Student: How does a nanobody grip a patch where exposed aromatic and methionine side chains lie among charged and polar groups?

Tutor: It has to cover the greasy surface without leaving polar groups buried and unpaired. That is the problem at this site on methylmalonyl-CoA epimerase from Actinomycetota. All structures and outcomes here come from computation, not from measurement.

Student: The target sequence is: MNIRRVNHLGIVVHDLDKAMRSFTDNLGLELDHIERYGDELDIAFLPCGETLVELIKPLTDRGFNAHYLRQQGPGIQHVAFEVDDLEAALEELAARGVEPMGDAPMPGAGGTRIAFLDPKAFGGILVELCEQIS

The starting nanobody is: EVQLQESGGGLVQAGGSLRLSCAASGRTSSIIIAGWFRQAPGKEREFVAEIFFFNGMIYYADSVKGRFTISRDNAKNTVYLQMNSLKPEDTAVYYCAAVTLFFVPYDYWGQGTQVTVSS

A model of the two together, with the target as the first chain:
């Protein structure tokens, strides 16, 4: 498989507005837009070169992101690498004994298809693969 | 798809214990979180406990901490809820649930098993 770039850092936060101001005021990043993902998340996209800083606010007290906040507090939850062909990448990883976590592929934010990989294969680090569709 | 089937419910006296089981079938390798919820008559379904499959992290509702234990047998594709020191307030239908999609709440649910705690 060919890794094109680091697509984004997924950063889970309690308060989206406060987090956005922290990055815009202190680092001079600019907000591109906010996307609502289903009824589950608000995601702010802050471009930084070829990579996005994605600030993720869970909208409920359930699910993986809400439990991350409860357990770890705000922080960098995952890193996402962009690939050309997600299915081919997953087949290649399966041949190496690296499995996706949960159902994959699945719809991602920002017009992507995504898969999270079992963090045991990365020393406990949560890695996403994404394919840009649009 | 994932199918979940609860067992182990019943009638028990206050102070007693029950162990609930949740057998998973189908695409069980897709499960990333399993949990237990309960619903008393006339009340909203409430969270009880959950276990994260990828790192073993466990979370409990405050009302059951220290009394209930969630655990997992990966070889049997089964999740358990050990309920000790039961109270009449624990009377409810208990549901097993699973998450298979990373950003989505629990998307698979069992049929439920009745737990009745008599005073």
């Amino acid at each position: 498989m060919n890794i094109r770039r680091v697509n984004h850092l997924g950063i889970v936060v309690h308060d989206l507005d406060k987090a956005m101001r922290s990055f815009t005021d202190n680092l001079g990043l600019e907000l591109d837009h906010i996307e609502r993902y289903g009824d589950e998340l608000d995601i702010a996209f802050l471009p930084c070169g070829e990579t996005l800083v994605e600030l993720i606010k869970p909208l409920t007290d359930r699910g993986f992101n809400a439990h991350y906040l409860r357990q770890q507090g705000p922080g960098i939850q995952h890193v996402a690498f962009e690939v050309d062909d997600l299915e081919a990448a997953l087949e290649e990883l399966a041949a190496r004994g690296v499995e996706p976590m949960g159902d994959a592929p699945m719809p991602g934010a920002g017009g992507t298809r995504i898969a999270f990989l079992d963090p045991k294969a990365f020393g406990g680090i949560l890695v996403e693969l994404c394919e840009q569709i649009s | 798809e994932v199918q979940l089937q609860e067992s182990g419910g019943g009638l028990v006296q206050a102070g007693g214990s029950l162990r609930l089981s949740c057998a998973a079938s189908g695409r069980t390798s897709s499960i990333i979180i399993a949990g237990w919820f309960r619903q008393a008559p006339g009340k909203e379904r409430e969270f009880v406990a959950e276990i994260f499959f990828f790192n073993g992290m466990i979370y409990y509702a405050d009302s059951v901490k220290g009394r209930f234990t969630i655990s997992r047998d990966n070889a049997k594709n089964t999740v358990y809820l050990q309920m000790n020191s039961l109270k009449p307030e624990d009377t409810a239908v208990y549901y097993c649930a699973a998450v298979t999609l990373f950003f989505v709440p629990y998307d698979y649910w069992g049929q439920g098993t009745q737990v009745t705690v008599s005073s």

Numbering runs sequentially along each chain, with no antibody scheme. In the binder's CDR1, Ile32 rests against target Met101. What does p.Ile32Asp do?

Tutor: It is predicted to be very harmful. The variant cannot be placed reliably on the target, so its contacts are unknown. Putting a carboxylate against methionine probably costs hydration and offers nothing in return.

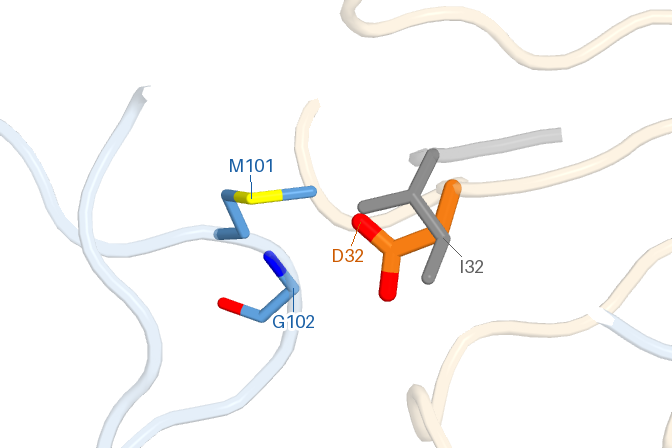
The p.Ile32Asp site near target Met101 and Gly102, with the old side chain gray, the new one orange and target residues blue. Dashes in these pictures mark polar contacts in a single prediction; the description keeps to bonds found in a majority of the models.

Student: What about p.Tyr106Phe in CDR3, where the tyrosine has no consistent target contact?

Tutor: That is predicted to be harmless, and the start remains the running best. Phenylalanine finds no lasting partner either, and the hydroxyl seems dispensable.

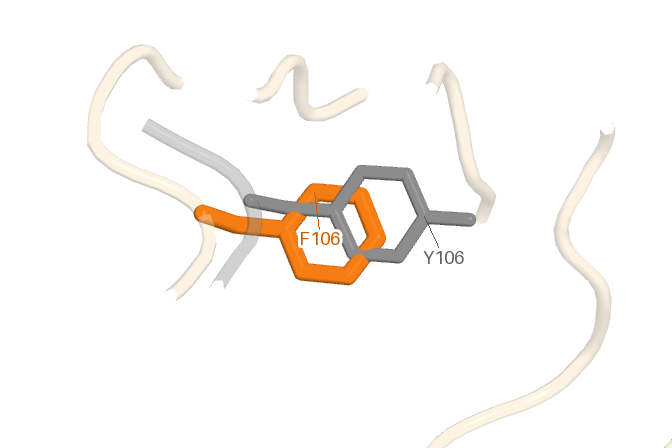
The p.Tyr106Phe site, with no target residue near enough to draw.

Student: Suppose p.Ile33Met in CDR1 comes with p.Met57Ser in CDR2. The isoleucine touches target Phe64, and the original methionine touches target Gln71.

Tutor: The pair is predicted to be helpful and becomes the running best. Met33 spreads across target Gly63, Phe64 and His67, while Ser57 hydrogen-bonds to that histidine. Among other shifts, binder Phe47 meets target Arg62, which also gains a salt bridge with binder Glu50. A flexible chain and a small hydroxyl may suit this mixed surface, but neither mutation can be credited alone.

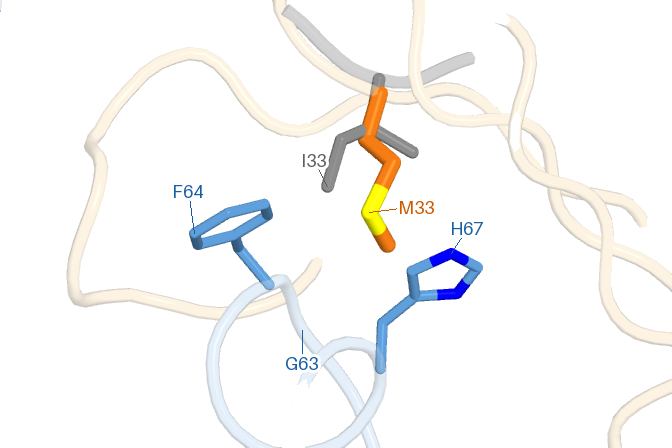
The p.Ile33Met site with target Gly63, Phe64 and His67.

Student: CDR1's Arg27 forms a salt bridge with target Asp103. How does p.Arg27Thr fare?

Tutor: It is predicted to be harmless but is not kept. Threonine makes no regular contact, so the bridge may contribute little, as is common for ion pairs exposed to water.

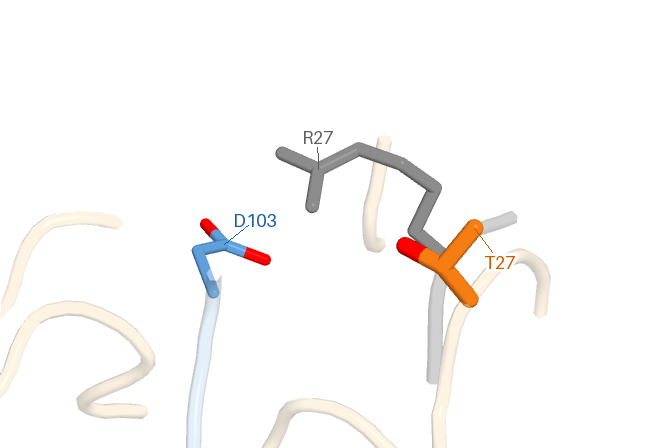
The p.Arg27Thr site with target Asp103.

Student: And p.Pro105His, where the CDR3 proline lies against target Glu40 and Arg62?

Tutor: The prediction is neutral, so proline stays. Histidine hydrogen-bonds to target Glu40 through both backbone and side chain but leaves Arg62, perhaps an even trade.

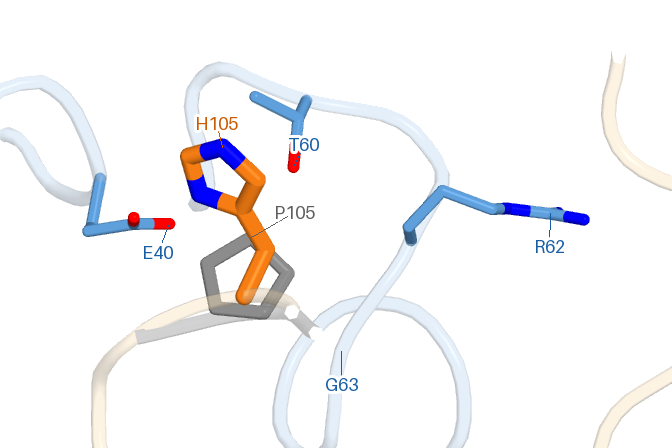
The p.Pro105His site with target Glu40, Thr60, Arg62 and Gly63.

Student: Take p.Ile32Tyr with p.Phe102Leu. Ile32 touches target Met101, while CDR3's Phe102 nestles among target Phe64, Met101, Phe116 and Leu126.

Tutor: Together they are predicted to be harmless, and neither is carried forward. Tyrosine covers target Phe64, Met101 and Gly102, while leucine meets target Met101, Met106 and Phe116. Binder Leu101 loses target Met106. Hydrophobic coverage seems to be largely redistributed.

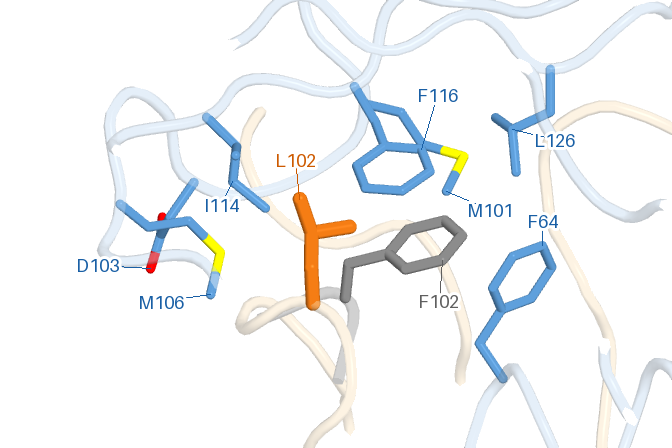
The p.Phe102Leu site with target residues including Phe64, Met101, Met106 and Phe116.

Student: Ser30 in CDR1 hydrogen-bonds to target Asp103. What happens with p.Ser30Gly?

Tutor: This mutation is predicted to be harmful. Glycine only grazes target Gly102 and Asp103, and binder Glu50 loses its bridge to target Arg62. The missing hydroxyl or a looser loop could be responsible.

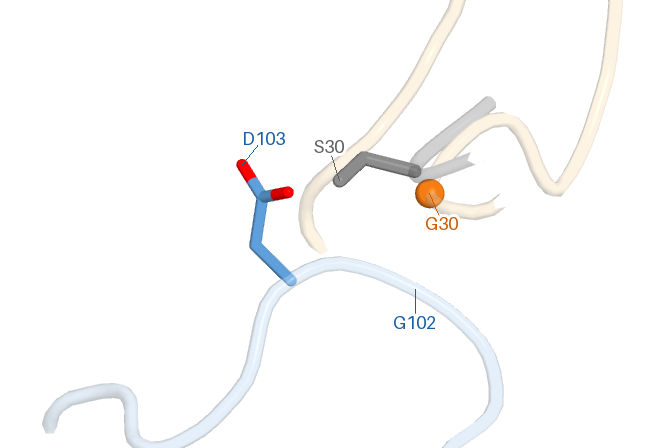
The p.Ser30Gly site with target Gly102 and Asp103.

Student: How about p.Glu50Lys plus p.Val104Trp? CDR2's Glu50 pairs with target Arg62 and Arg70 and hydrogen-bonds to His67, while CDR3's Val104 just brushes target Glu40.

Tutor: That variant is predicted to be severely harmful, with no dependable binding arrangement. Lysine facing two arginines suggests repulsion, though the bulky tryptophan could also be at fault.

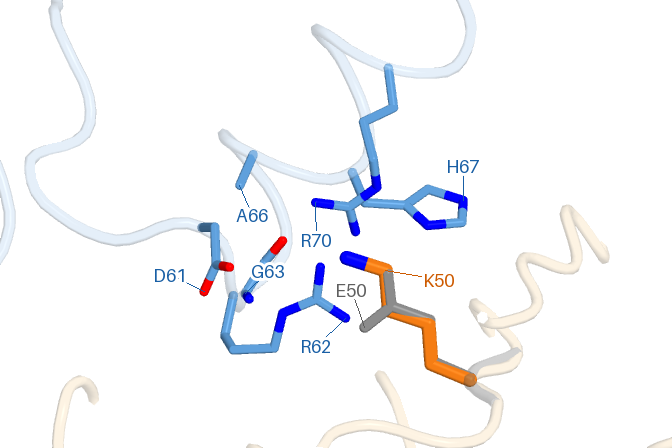
The p.Glu50Lys site overlaid on the earlier pose, with target residues including Arg62, His67 and Arg70.

Student: What if that glutamate changes through p.Glu50Leu, alongside p.Leu101Phe? The CDR3 leucine contacts target Asp103 and Met106.

Tutor: This combination is predicted to be harmless, leaving the running best unchanged. Leu50 lies against target His67 without the salt bridges, and Phe101 reaches target Met106 and Ile114. The bridges therefore appear replaceable, although the new ring may be offsetting their loss.

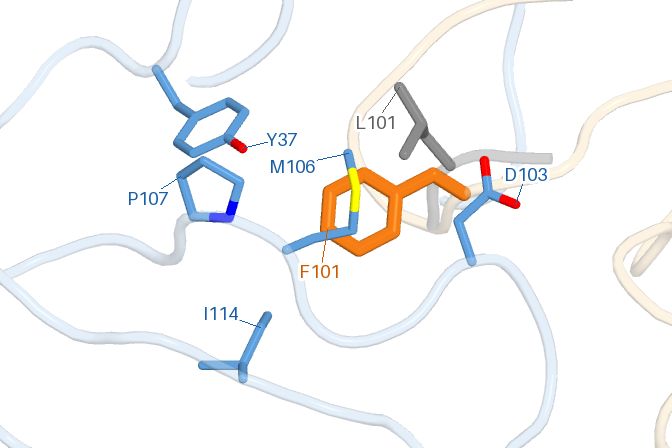
The p.Leu101Phe site with target residues including Asp103, Met106 and Ile114.

Student: Val99 in CDR3 has no persistent partner on the target. What does p.Val99Gln bring?

Tutor: It is predicted to be helpful and joins the running best. Glutamine hydrogen-bonds to the backbone of target Phe64. Binder Ser57 also gains a hydrogen bond to target Gln71, and binder Pro105 meets target Gly63. The longer, polar side chain probably satisfies a backbone group that valine cannot.

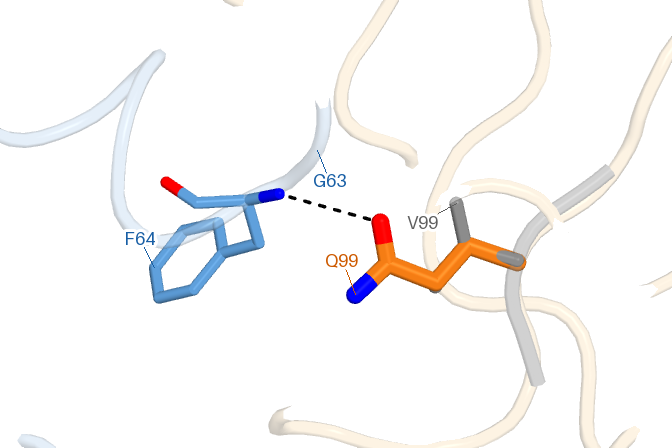
The p.Val99Gln site with target Gly63 and Phe64.

Student: Binder Met33 spans target Gly63, Phe64 and His67. How does p.Met33Leu compare?

Tutor: The swap is predicted to be harmful. Of those three partners, leucine keeps only Gly63, and binder Ile58 loses a backbone hydrogen bond to target Gln71. Methionine's unbranched reach seems to matter beyond simple hydrophobicity.

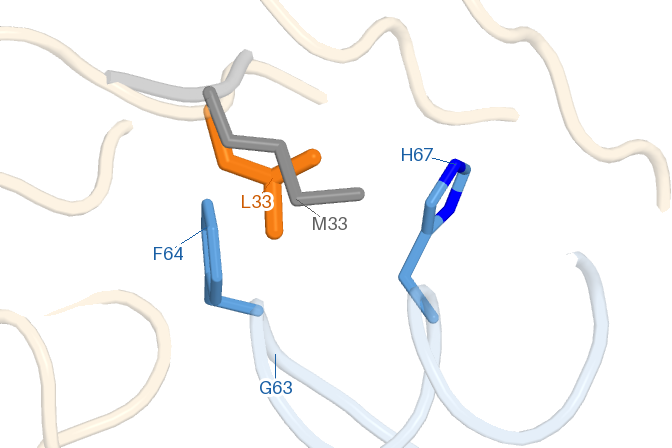
The p.Met33Leu site with target Gly63, Phe64 and His67.

Student: In the running best, binder Tyr106 now leans on target Arg62. What about p.Tyr106Gly?

Tutor: It is predicted to be strongly harmful. Glycine holds no target contact, and binder Met33, Phe52 and Phe54 each lose a partner. Since phenylalanine is tolerated in the starting design, a ring here may brace CDR3.

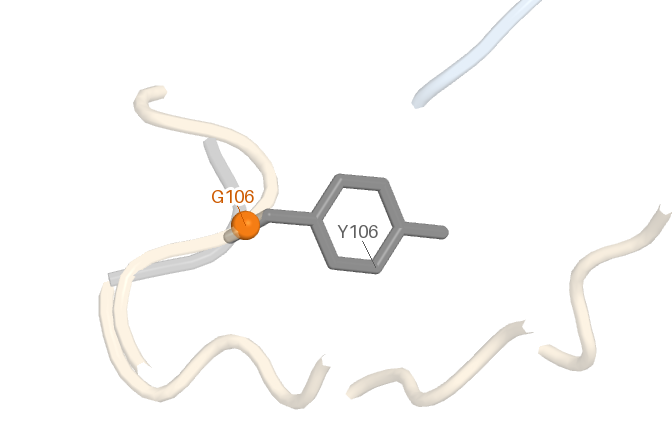
The p.Tyr106Gly site with the old binder overlaid on the new pose and no target residue near enough to draw.

Student: Binder Phe102 currently touches target Phe64, Gln77, Met101, Phe116 and Leu126. What follows from p.Phe102Ile?

Tutor: This one is predicted to be helpful, giving a new running best. Isoleucine keeps target Phe64, Met101 and Phe116, gives up Gln77 and Leu126, and adds Met106. Binder Ile32 also reaches target Phe64. A compact hydrophobe may let the neighboring loops settle closer. Leucine brings no gain in the earlier pair, but its shape and background both differ.

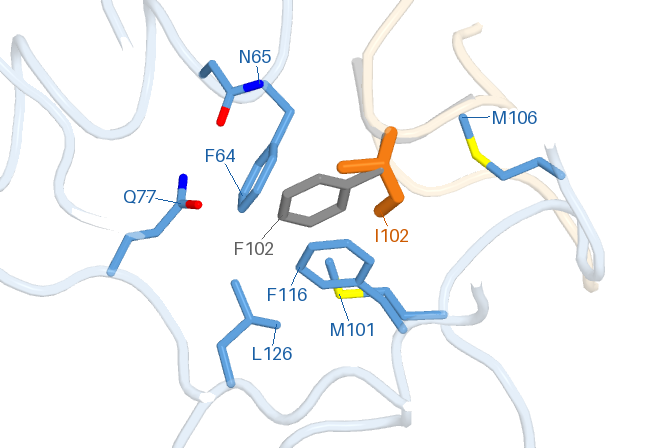
The p.Phe102Ile site with target residues including Phe64, Met101, Met106 and Phe116.

Student: And p.Phe54Leu? That CDR2 ring covers target Met101, Asp118 and Pro119.

Tutor: The change is predicted to be harmful. Leucine retains only target Pro119, and the binder's salt bridge to target Arg62 disappears. Spanning these two target loops probably takes the ring's breadth.

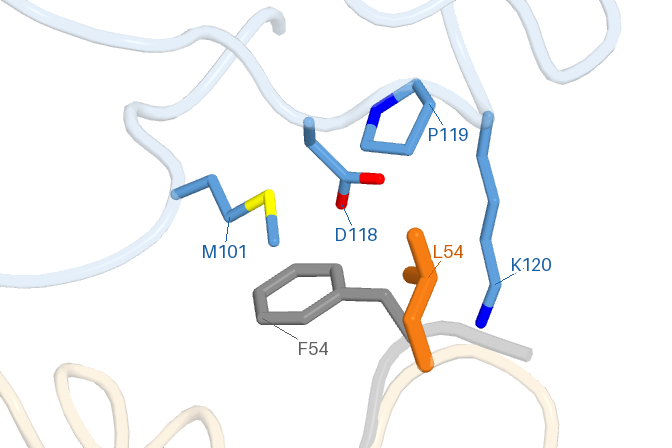
The p.Phe54Leu site with target Met101, Asp118, Pro119 and Lys120.

Student: Ile58 in CDR2 hydrogen-bonds through its backbone to target Gln71. What does p.Ile58Thr do?

Tutor: It is predicted to be harmless and is not adopted. The bond persists, presumably because it needs no particular side chain.

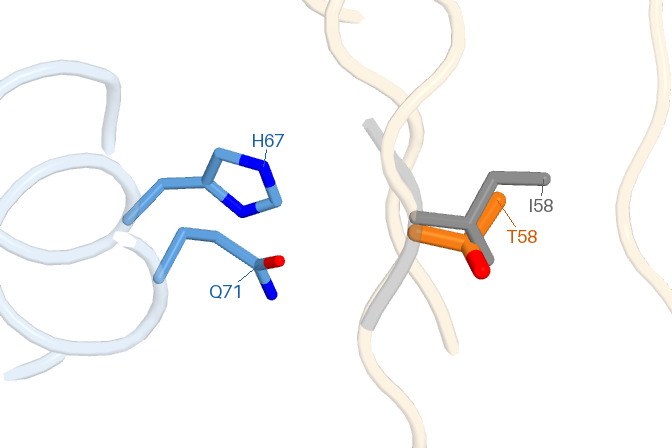
The p.Ile58Thr site with target His67 and Gln71.

Student: Binder Leu101 sits against target Asp103 and Met106. How about p.Leu101Asn?

Tutor: The predicted effect is neutral, and leucine stays. Asn101 still touches target Met106 and makes a backbone hydrogen bond to target Asp103, while binder Ser30 loses its own bond to that aspartate. The two changes may cancel.

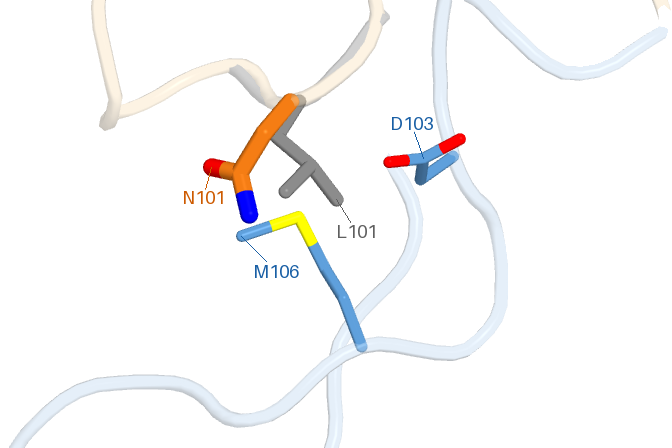
The p.Leu101Asn site with target Asp103 and Met106.

Student: Suppose p.Ile58Thr accompanies p.Phe103Leu. Ile58 has its backbone bond to target Gln71, and CDR3's Phe103 contacts target Tyr37, Leu41, Met106, Ile114 and Phe116.

Tutor: The pair is predicted to be harmful. Thr58 keeps the bond, but Leu103 loses target Leu41 and Phe116. Because p.Ile58Thr alone is tolerated, the likely cause is leucine underfilling this hydrophobic patch.

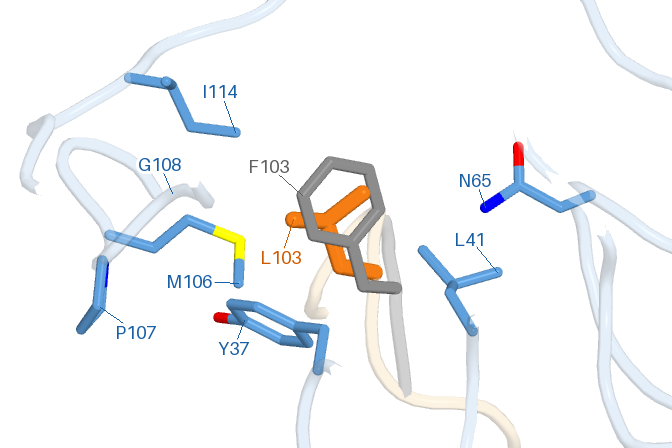
The p.Phe103Leu site with target residues including Tyr37, Leu41, Met106 and Ile114.

Student: Which design comes out best overall?

Tutor: The one carrying p.Ile33Met, p.Met57Ser, p.Val99Gln and p.Phe102Ile. It is predicted to be far better than the start, with a confidently modelled interface.

Its sequence is: EVQLQESGGGLVQAGGSLRLSCAASGRTSSIIMAGWFRQAPGKEREFVAEIFFFNGSIYYADSVKGRFTISRDNAKNTVYLQMNSLKPEDTAVYYCAAQTLIFVPYDYWGQGTQVTVSS

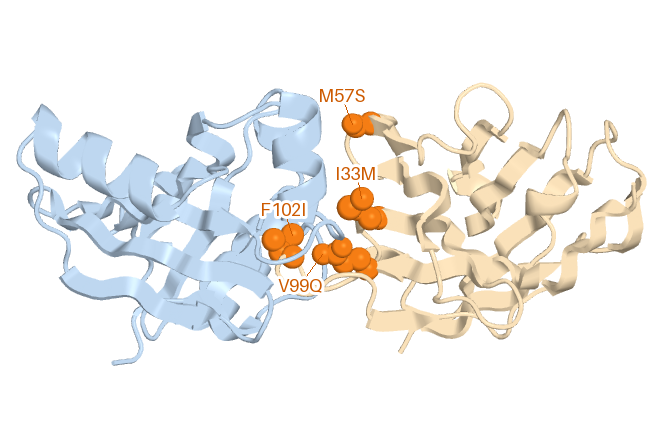
The whole final complex, with the target pale blue, the binder pale orange and side chains that differ from the start as orange spheres.

Student: So what does this target want from a binder?

Tutor: The predictions favor hydrophobic side chains shaped to fit around target Phe64, Met101, Met106 and Phe116. On the binder, that means flexible methionine at 33, compact isoleucine at 102, and broad rings at 54 and 103. They also favor neutral hydrogen-bonding partners: Ser30 for target Asp103, Gln99 for the backbone of target Phe64 and, alongside Met33, Ser57 for target His67 and Gln71. Binder Glu50 complements the target's arginines, though leucine is tolerated there in one combination, and binder positions 27, 58, 101 and 105 allow some variation.

On the binder, the predictions disfavor aspartate at 32, lysine at 50 combined with tryptophan at 104, glycine at 30 or 106, and leucine at 33, 54 or, most likely, 103.